Side-chain swaps in a minibinder against an Algimonas protein

The target is a STAS/SEC14 domain-containing protein from Algimonas.

Target sequence: MNDLNTANLTAKFEAPIVWLSVNGPVDREETIQTIEWFETLGESQDSYQLYLEIPKMHFPDLGSVRKTFLSLADIMRGLEACEKCAVVTDSPFLRSTAKIEGTAMPQMEVDSFGIVDLARAEDWLEAA

Starting binder: SPEEIARNTIIVKTIFKYAANNPELEGKELMDKAIAYAAKKLGISEEEVERAYESMKELEENQ

This is the structural model for those sequences.
Amino acid sequence: MNDLNTANLTAKFEAPIVWLSVNGPVDREETIQTIEWFETLGESQDSYQLYLEIPKMHFPDLGSVRKTFLSLADIMRGLEACEKCAVVTDSPFLRSTAKIEGTAMPQMEVDSFGIVDLARAEDWLEAA
Amino acid sequence: SPEEIARNTIIVKTIFKYAANNPELEGKELMDKAIAYAAKKLGISEEEVERAYESMKELEENQ
């Protein structure tokens, strides 16, 4: 599985873990590339775990929305083979979202960790 | 407060979901419609929706 490298997003698969990093606002083309990358992965893998690092989240001003909000939710909806997702972030919105989504996702375990706790996130993903 | 953050997260998530589902919309039209949609769906005022968004935005920016 080839690595995905865009301006603001990288993904690599080192079985059984996808290492996904978002380091800036992801545009529509990057979102499509990421969705297609995960579709290709899902064709070859029956299950995998996701390490998702997003240090910050961009909130646009209400009067000046310039791009679609990043479709991480759209990406996550397509991850049917993902068993566990560790969200590594200091964003209060993403931490709260992960808690809410974890309750609503019957087939995926979701938890979040602060940036300083990335080693705990890795341990959690490896636990059976 | 954790309860306020959770409430505001639901409101903001509803705004973002509307925007994602309406990619042909942008700018003021998008945000006006997203606010109205969230207010109606959640049974709160548009002013409350706006306050929730600004509160979460300020919290994010102060990290």

All structures and binding effects here are computed predictions, not experimental findings.

Problem. Would you keep or drop a binder with Glu50 to Tyr and Glu60 to Pro?

Solution. Drop it; predicted binding falls far below that of the parent, the best design so far. In the parent, Glu50 rests on target Leu62, and Glu60 hydrogen-bonds to target Ser91 and the Phe93 backbone. The variant cannot be placed reliably. Proline cannot make those bonds and may disrupt the binder's third helix.

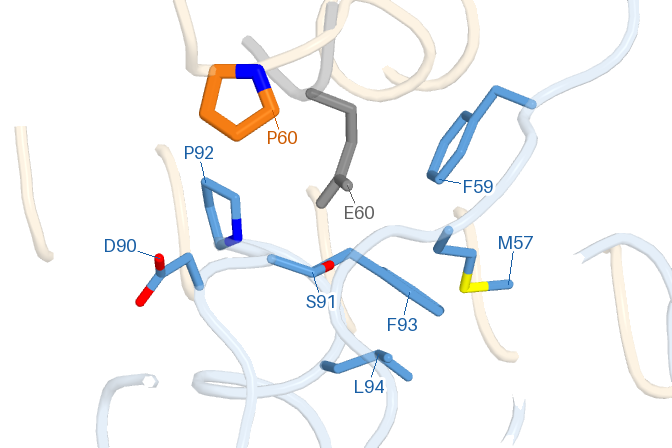
Glu60 to Pro, overlaid on the parent's pose near target Ser91 and Phe93, with the old side chain gray, the new orange and the target blue. In every panel, a dashed line is a polar contact in that particular model; only those that persist from model to model count as bonds in the text.

Problem. Do Tyr53 to Pro and Leu59 to Gly improve or worsen binding?

Solution. They worsen it greatly in the model, leaving no trustworthy pose. The parent's Tyr53 touches target Phe59 and Leu62 and hydrogen-bonds to the Pro60 backbone, while binder Leu59 meets target Pro92. Both replacements remove bulk and tend to destabilize helices.

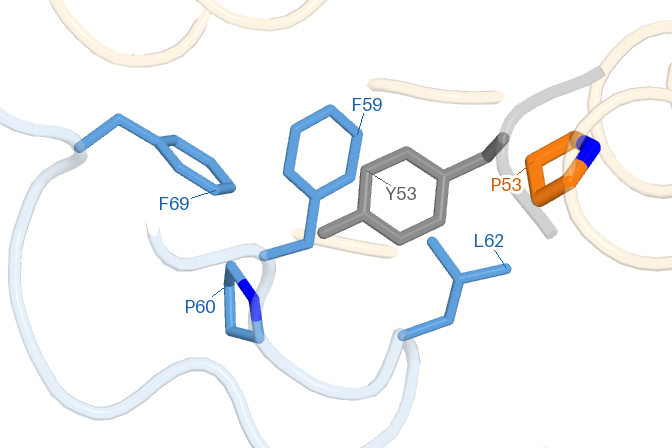
Tyr53 to Pro, overlaid on the parent's pose near target Phe59, Pro60 and Leu62.

Problem. What is the effect of Met31 to Gln with Glu60 to Asp?

Solution. Positive, by prediction, so this becomes the parent. The shorter Asp60 retains both hydrogen bonds. Gln31 keeps target Leu62 but loses Val65, which binder Phe16 picks up along with target Pro60. The helices may sit more snugly, though neither swap can be credited alone.

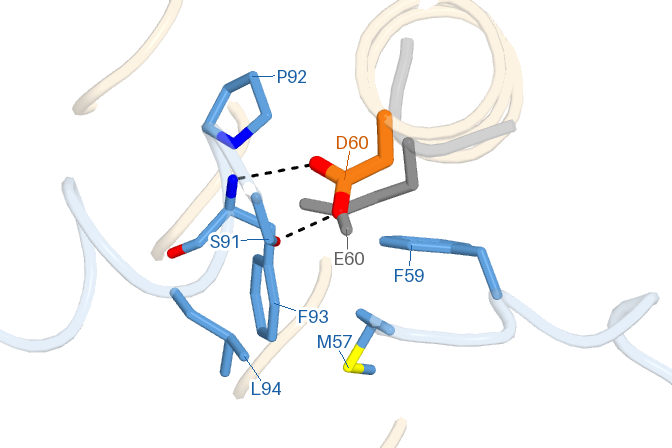
Glu60 to Asp beside target Phe59, Ser91 and Phe93.

Problem. By your best estimate, do Tyr53 to Phe and Glu61 to Leu strengthen, weaken or preserve binding?

Solution. They weaken it sharply, by this estimate. Phe53 still meets target Phe59 and Leu62, but has no hydroxyl to bond to the Pro60 backbone. That may be the larger loss, since binder Glu61 only grazed the target and Leu61 makes no lasting contact.

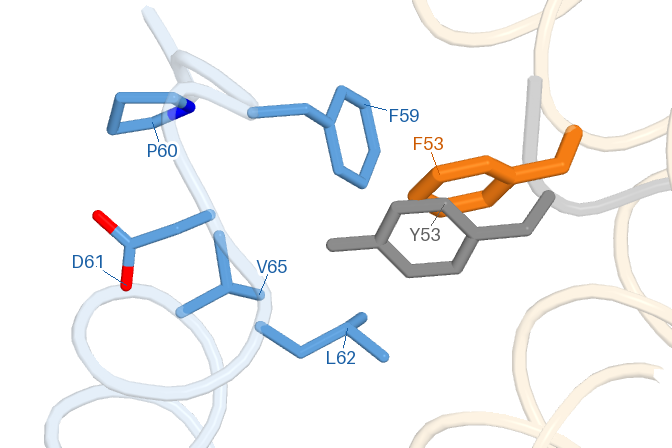
Tyr53 to Phe beside target Phe59, Pro60 and Leu62.

Problem. Is Leu59 to Met with Asp60 to Tyr deleterious to binding?

Solution. Yes, it is predicted to be. Met59 lets go of target Pro92. Tyr60 trades the bonds to target Ser91 and Phe93 for one to Ser96, which binder Thr9 loses as the pose shifts. The ring seems too bulky for the aspartate's place.

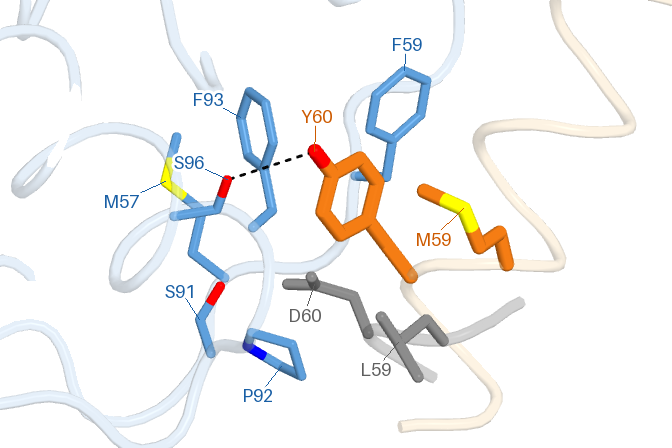
Asp60 to Tyr and Leu59 to Met near target Ser91, Pro92, Phe93 and Ser96.

Problem. Would a variant with Thr9 to Ile and Ile10 to Glu outcompete the parent?

Solution. No, it is expected to lose badly. Ile9 cannot replace threonine's hydrogen bond to target Ser96, and it loses Thr97 and Ile100. Glu10 gives up a faint contact with that same Ile100, and binder Lys13 loses its salt bridge to target Glu101. The first helix appears to loosen.

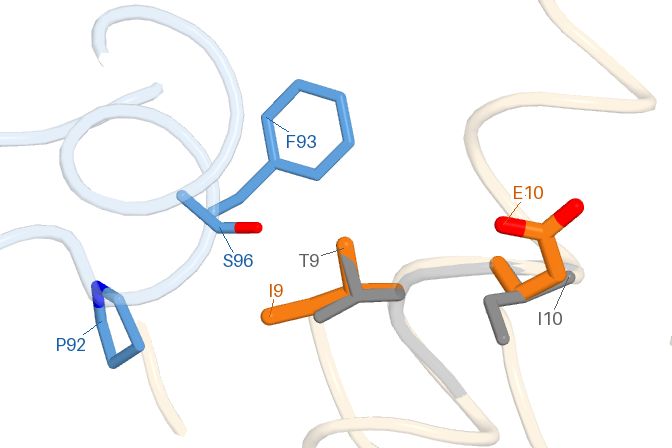
Thr9 to Ile and Ile10 to Glu near target Phe93 and Ser96, with the parent overlaid on the new pose.

Problem. Would you keep or drop Lys13 to Leu with Ala20 to His?

Solution. Keep it as the new parent; predicted binding improves. Leu13 stays on target Phe93 and adds Thr97, while binder Lys17 takes over the salt bridge to Glu101. Where alanine hardly reached the target, His20 lies against Leu70 and hydrogen-bonds to Asp74. Either swap, or both, could be responsible.

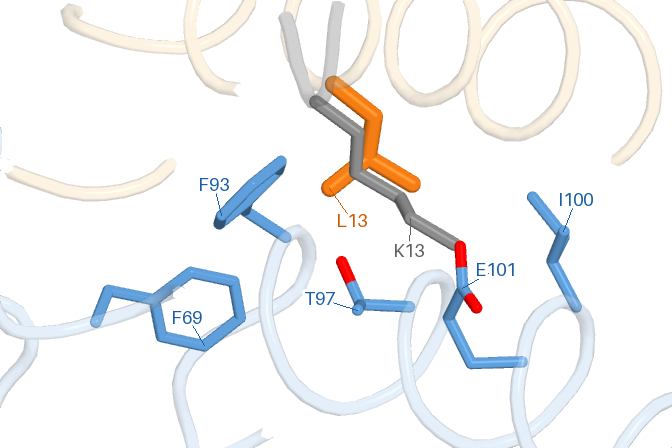
Lys13 to Leu beside target Phe93, Thr97 and Glu101.

Problem. Do Tyr53 to Trp and Met56 to His improve or worsen binding?

Solution. They worsen it, as modelled. Trp53 keeps the bond to target Pro60 and touches more of that loop, but binder Lys57 loses contact with Pro60 and Asp61. His56 loses methionine's contact with target Pro92. The larger ring may crowd the loop, or polar histidine may suit the greasy surface poorly.

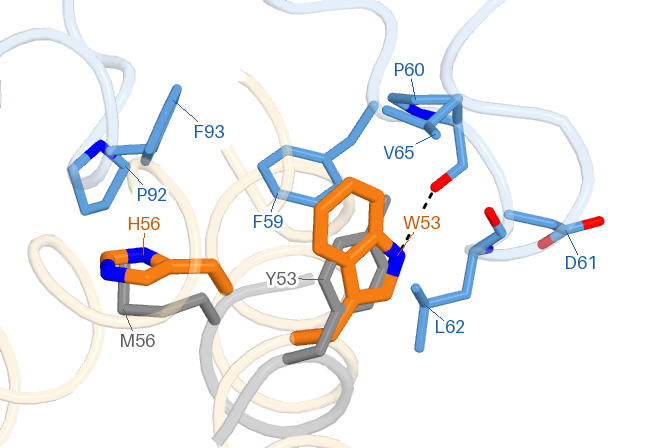
Tyr53 to Trp and Met56 to His near target Phe59, Pro60, Pro92 and Phe93.

Problem. What is the effect of Val12 to Ser with Gln31 to Thr?

Solution. Positive, in the prediction, and both swaps pass into the parent. Thr31 stays against target Leu62 and adds a hydrogen bond to its backbone. Ser12 keeps target Phe93 but loses Phe59, while binder Ala19 gains a backbone bond to target Arg66. The added bonds plausibly outweigh the lost packing.

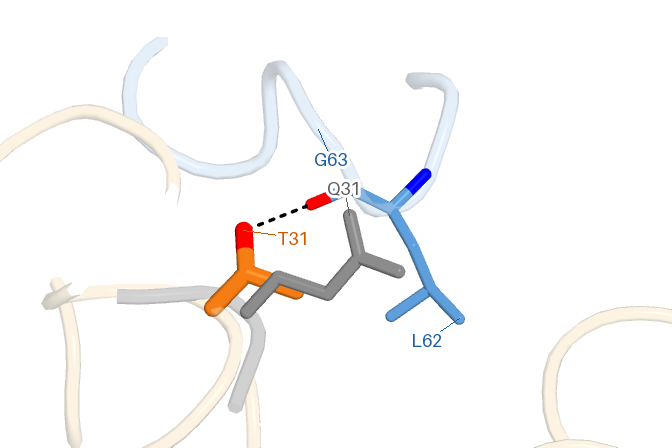
Gln31 to Thr beside target Leu62 and Gly63.

Problem. By your best estimate, do Leu13 to Gln and Thr31 to Phe strengthen, weaken or preserve binding?

Solution. They weaken it, by this estimate. Gln13 hydrogen-bonds to target Thr97 where leucine packed against it. Phe31 reaches target Val65 but forfeits the bond to Leu62, and binder Phe16 slips off target Thr68 and Leu70. The new contacts apparently fail to repay these losses.

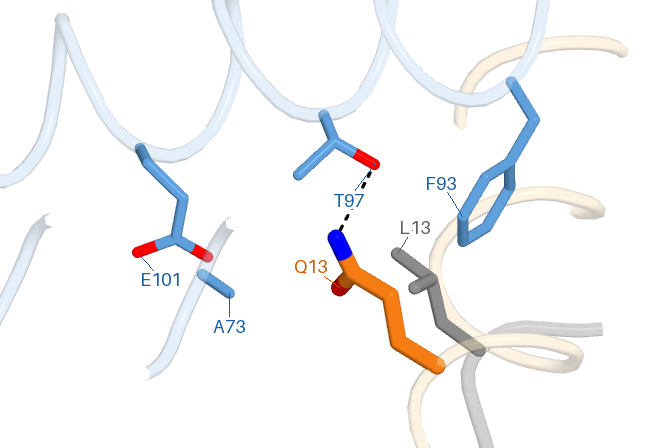
Leu13 to Gln beside target Phe93 and Thr97.

Problem. Is Thr31 to Ala with Met56 to Ile deleterious to binding?

Solution. Yes, in the model. Ala31 loses the hydrogen bond and only brushes target Leu62, while the shorter, branched Ile56 misses target Pro92. Binder Ala19 and Asn22 also lose their backbone bonds to target Arg66, suggesting a looser fit.

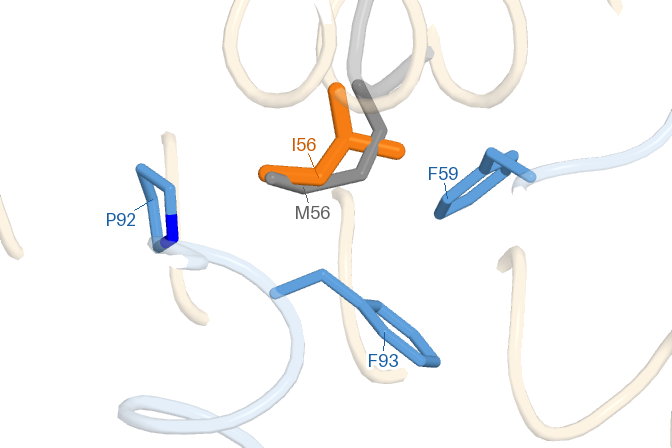
Met56 to Ile near target Phe59, Pro92 and Phe93.

Problem. Would a variant with Ala19 to Tyr and Asp60 to Ser outcompete the parent?

Solution. No, it is predicted to lose by a wide margin. Tyr19 finds target Phe69 but gives up the backbone bond to Arg66. Ser60, shorter and uncharged, loses the bonds to target Ser91 and Phe93. Two separate anchors go together, which probably explains the size of the drop.

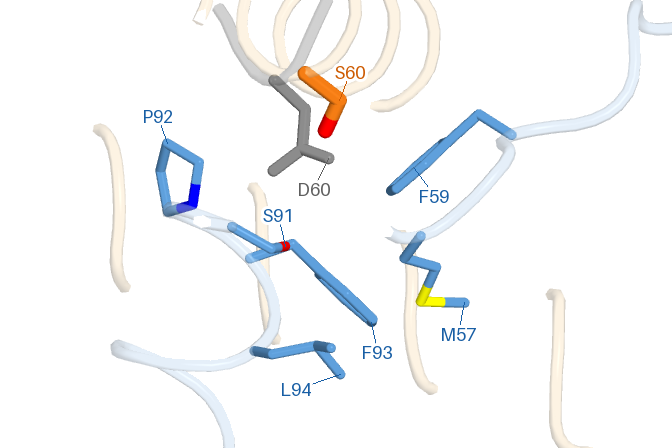
Asp60 to Ser near target Phe59, Ser91 and Phe93.

Problem. Would you keep or drop Leu13 to Ile with Met56 to Phe?

Solution. Drop it; predicted binding suffers heavily. Both new side chains touch the same target residues as before, so their own contacts do not explain it. Elsewhere, binder His20 loses its bond to target Asp74 and binder Phe16 leaves target Met57, hinting that the stiffer shapes disturb the fit.

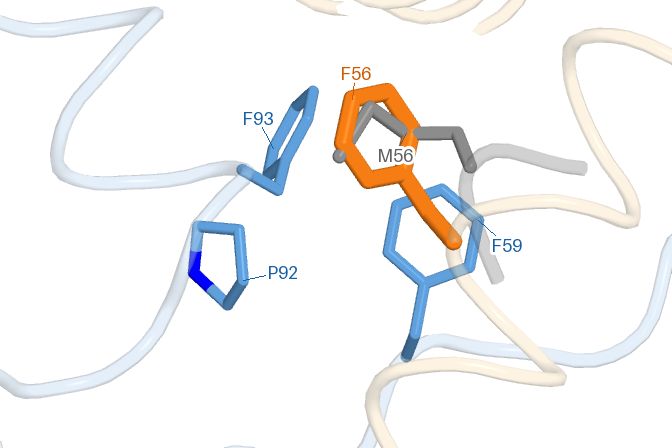
Met56 to Phe beside target Phe59, Pro92 and Phe93.

Problem. Do Leu25 to Tyr and Asp60 to Thr improve or worsen binding?

Solution. They are computed to worsen it. Tyr25 preserves leucine's backbone bond to target Arg66, but Thr60 keeps only target Phe59 and loses both hydrogen bonds. Together with the earlier rounds, this suggests that binder position 60 needs a carboxylate.

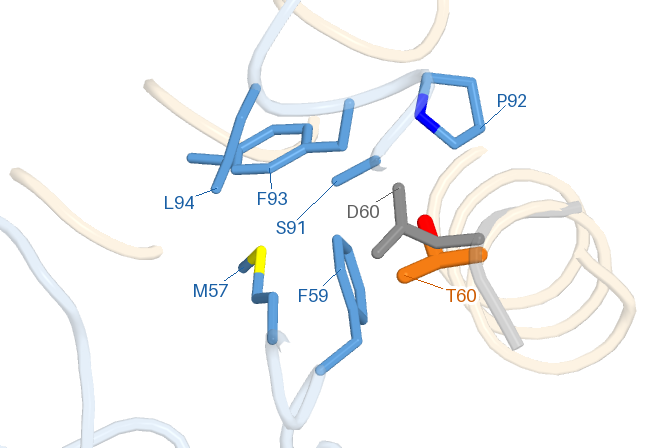
Asp60 to Thr near target Phe59, Ser91 and Phe93.

Problem. What is the effect of His20 to Phe with Glu61 to Leu?

Solution. Negative, by prediction. Phe20 touches target Leu70 and Asp74 but cannot hydrogen-bond to the acid, and binder Ala19 and Asn22 release target Arg66. Leu61 again has no stable contact. Histidine's polar ring probably matters, though the second swap may share the blame.

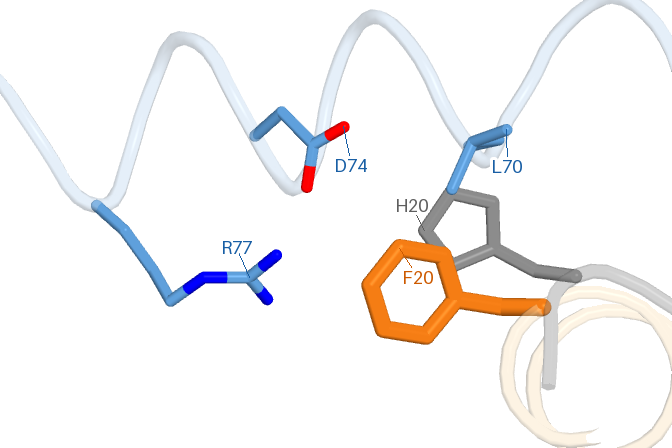
His20 to Phe beside target Leu70 and Asp74.

Problem. By your best estimate, do Phe16 to Met and Leu30 to Glu strengthen, weaken or preserve binding?

Solution. They roughly preserve it, by this estimate, and the parent stays. Met16 keeps target Phe59, Pro60 and Phe93, exchanging Met57, Thr68 and Leu70 for Val65 and Phe69. Leu30 packed against target Val65 and Arg66, whereas Glu30 hydrogen-bonds to the backbone from Gly63 to Arg66. Binder Ala19 and Asn22 lose their bonds to that arginine, so gains and losses may cancel.

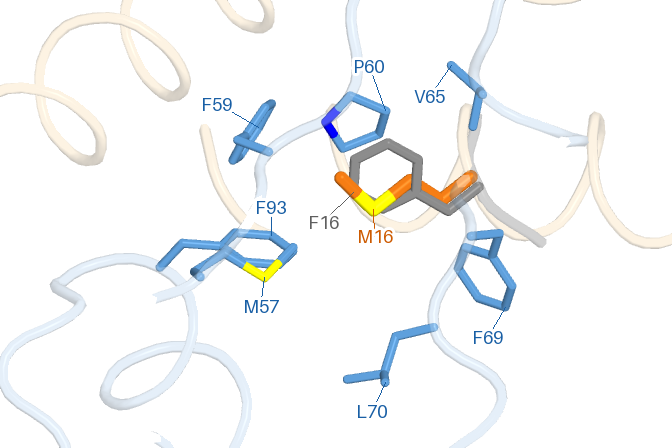
Phe16 to Met among target Met57, Phe59, Val65, Phe69 and Phe93.

Problem. Is Phe16 to Tyr with His20 to Tyr deleterious to binding?

Solution. Yes, severely so in the model. Tyr16 leaves target Phe59, Pro60, Thr68 and Leu70 and moves toward Leu62 and Val65, perhaps because its hydroxyl is unwelcome in that nonpolar patch. Tyr20 keeps target Leu70 but loses the bond to Asp74.

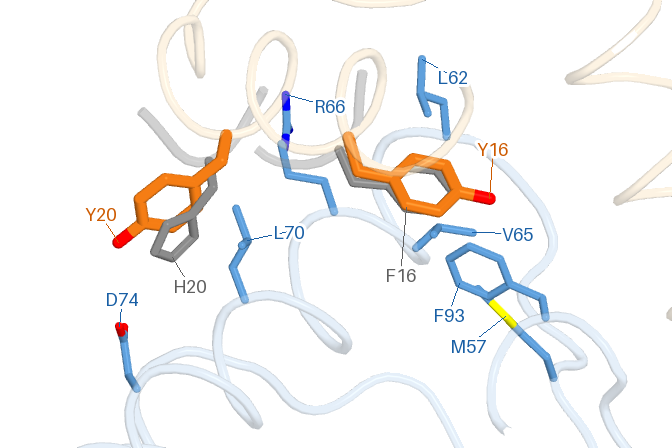
Phe16 to Tyr and His20 to Tyr near target Leu62, Val65, Leu70 and Asp74.

The best design overall comes from round nine and carries Val12 to Ser, Lys13 to Leu, Ala20 to His, Met31 to Thr and Glu60 to Asp. It has a confidently modelled interface and is predicted to bind far better than the starting binder.

Final binder: SPEEIARNTIISLTIFKYAHNNPELEGKELTDKAIAYAAKKLGISEEEVERAYESMKELDENQ

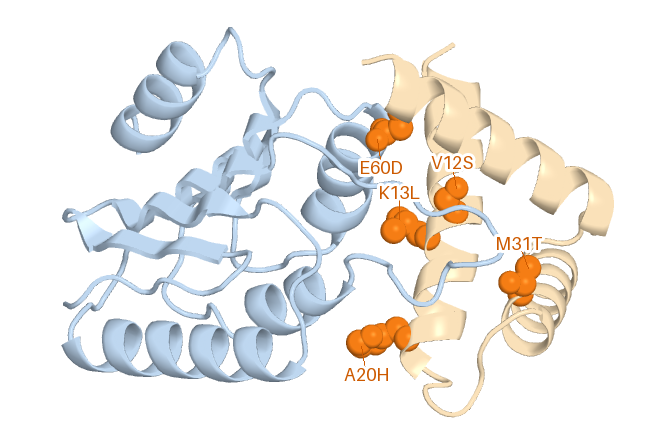
The final complex, with the target pale blue, the binder pale orange and side chains that differ from the start as orange spheres.

Against this target, the predictions favor a nonpolar center bordered by well-placed hydrogen bonds. Binder Leu13, Phe16 and Met56 cover the surface around target Phe93, with the latter two also on Phe59. Methionine may be tolerable at position 16. Because swaps came in pairs, each single-position preference is an inference.

Around that center, the favored binder has an acid at position 60 for target Ser91 and the Phe93 backbone, and Tyr53 for the Pro60 backbone. Its Thr9 bonds to target Ser96, Thr31 to the Leu62 backbone and His20 to Asp74. Binder Lys17 and Lys57 pair with target Glu101 and Asp61, while backbone bonds from binder Ala19, Asn22 and Leu25 hold target Arg66.

The predictions argue against proline or glycine in the third helix, tyrosine at binder position 16 or 19, and branched or ring side chains in place of Met56. Most consistently, they discourage giving up a bordering hydrogen bond for extra bulk.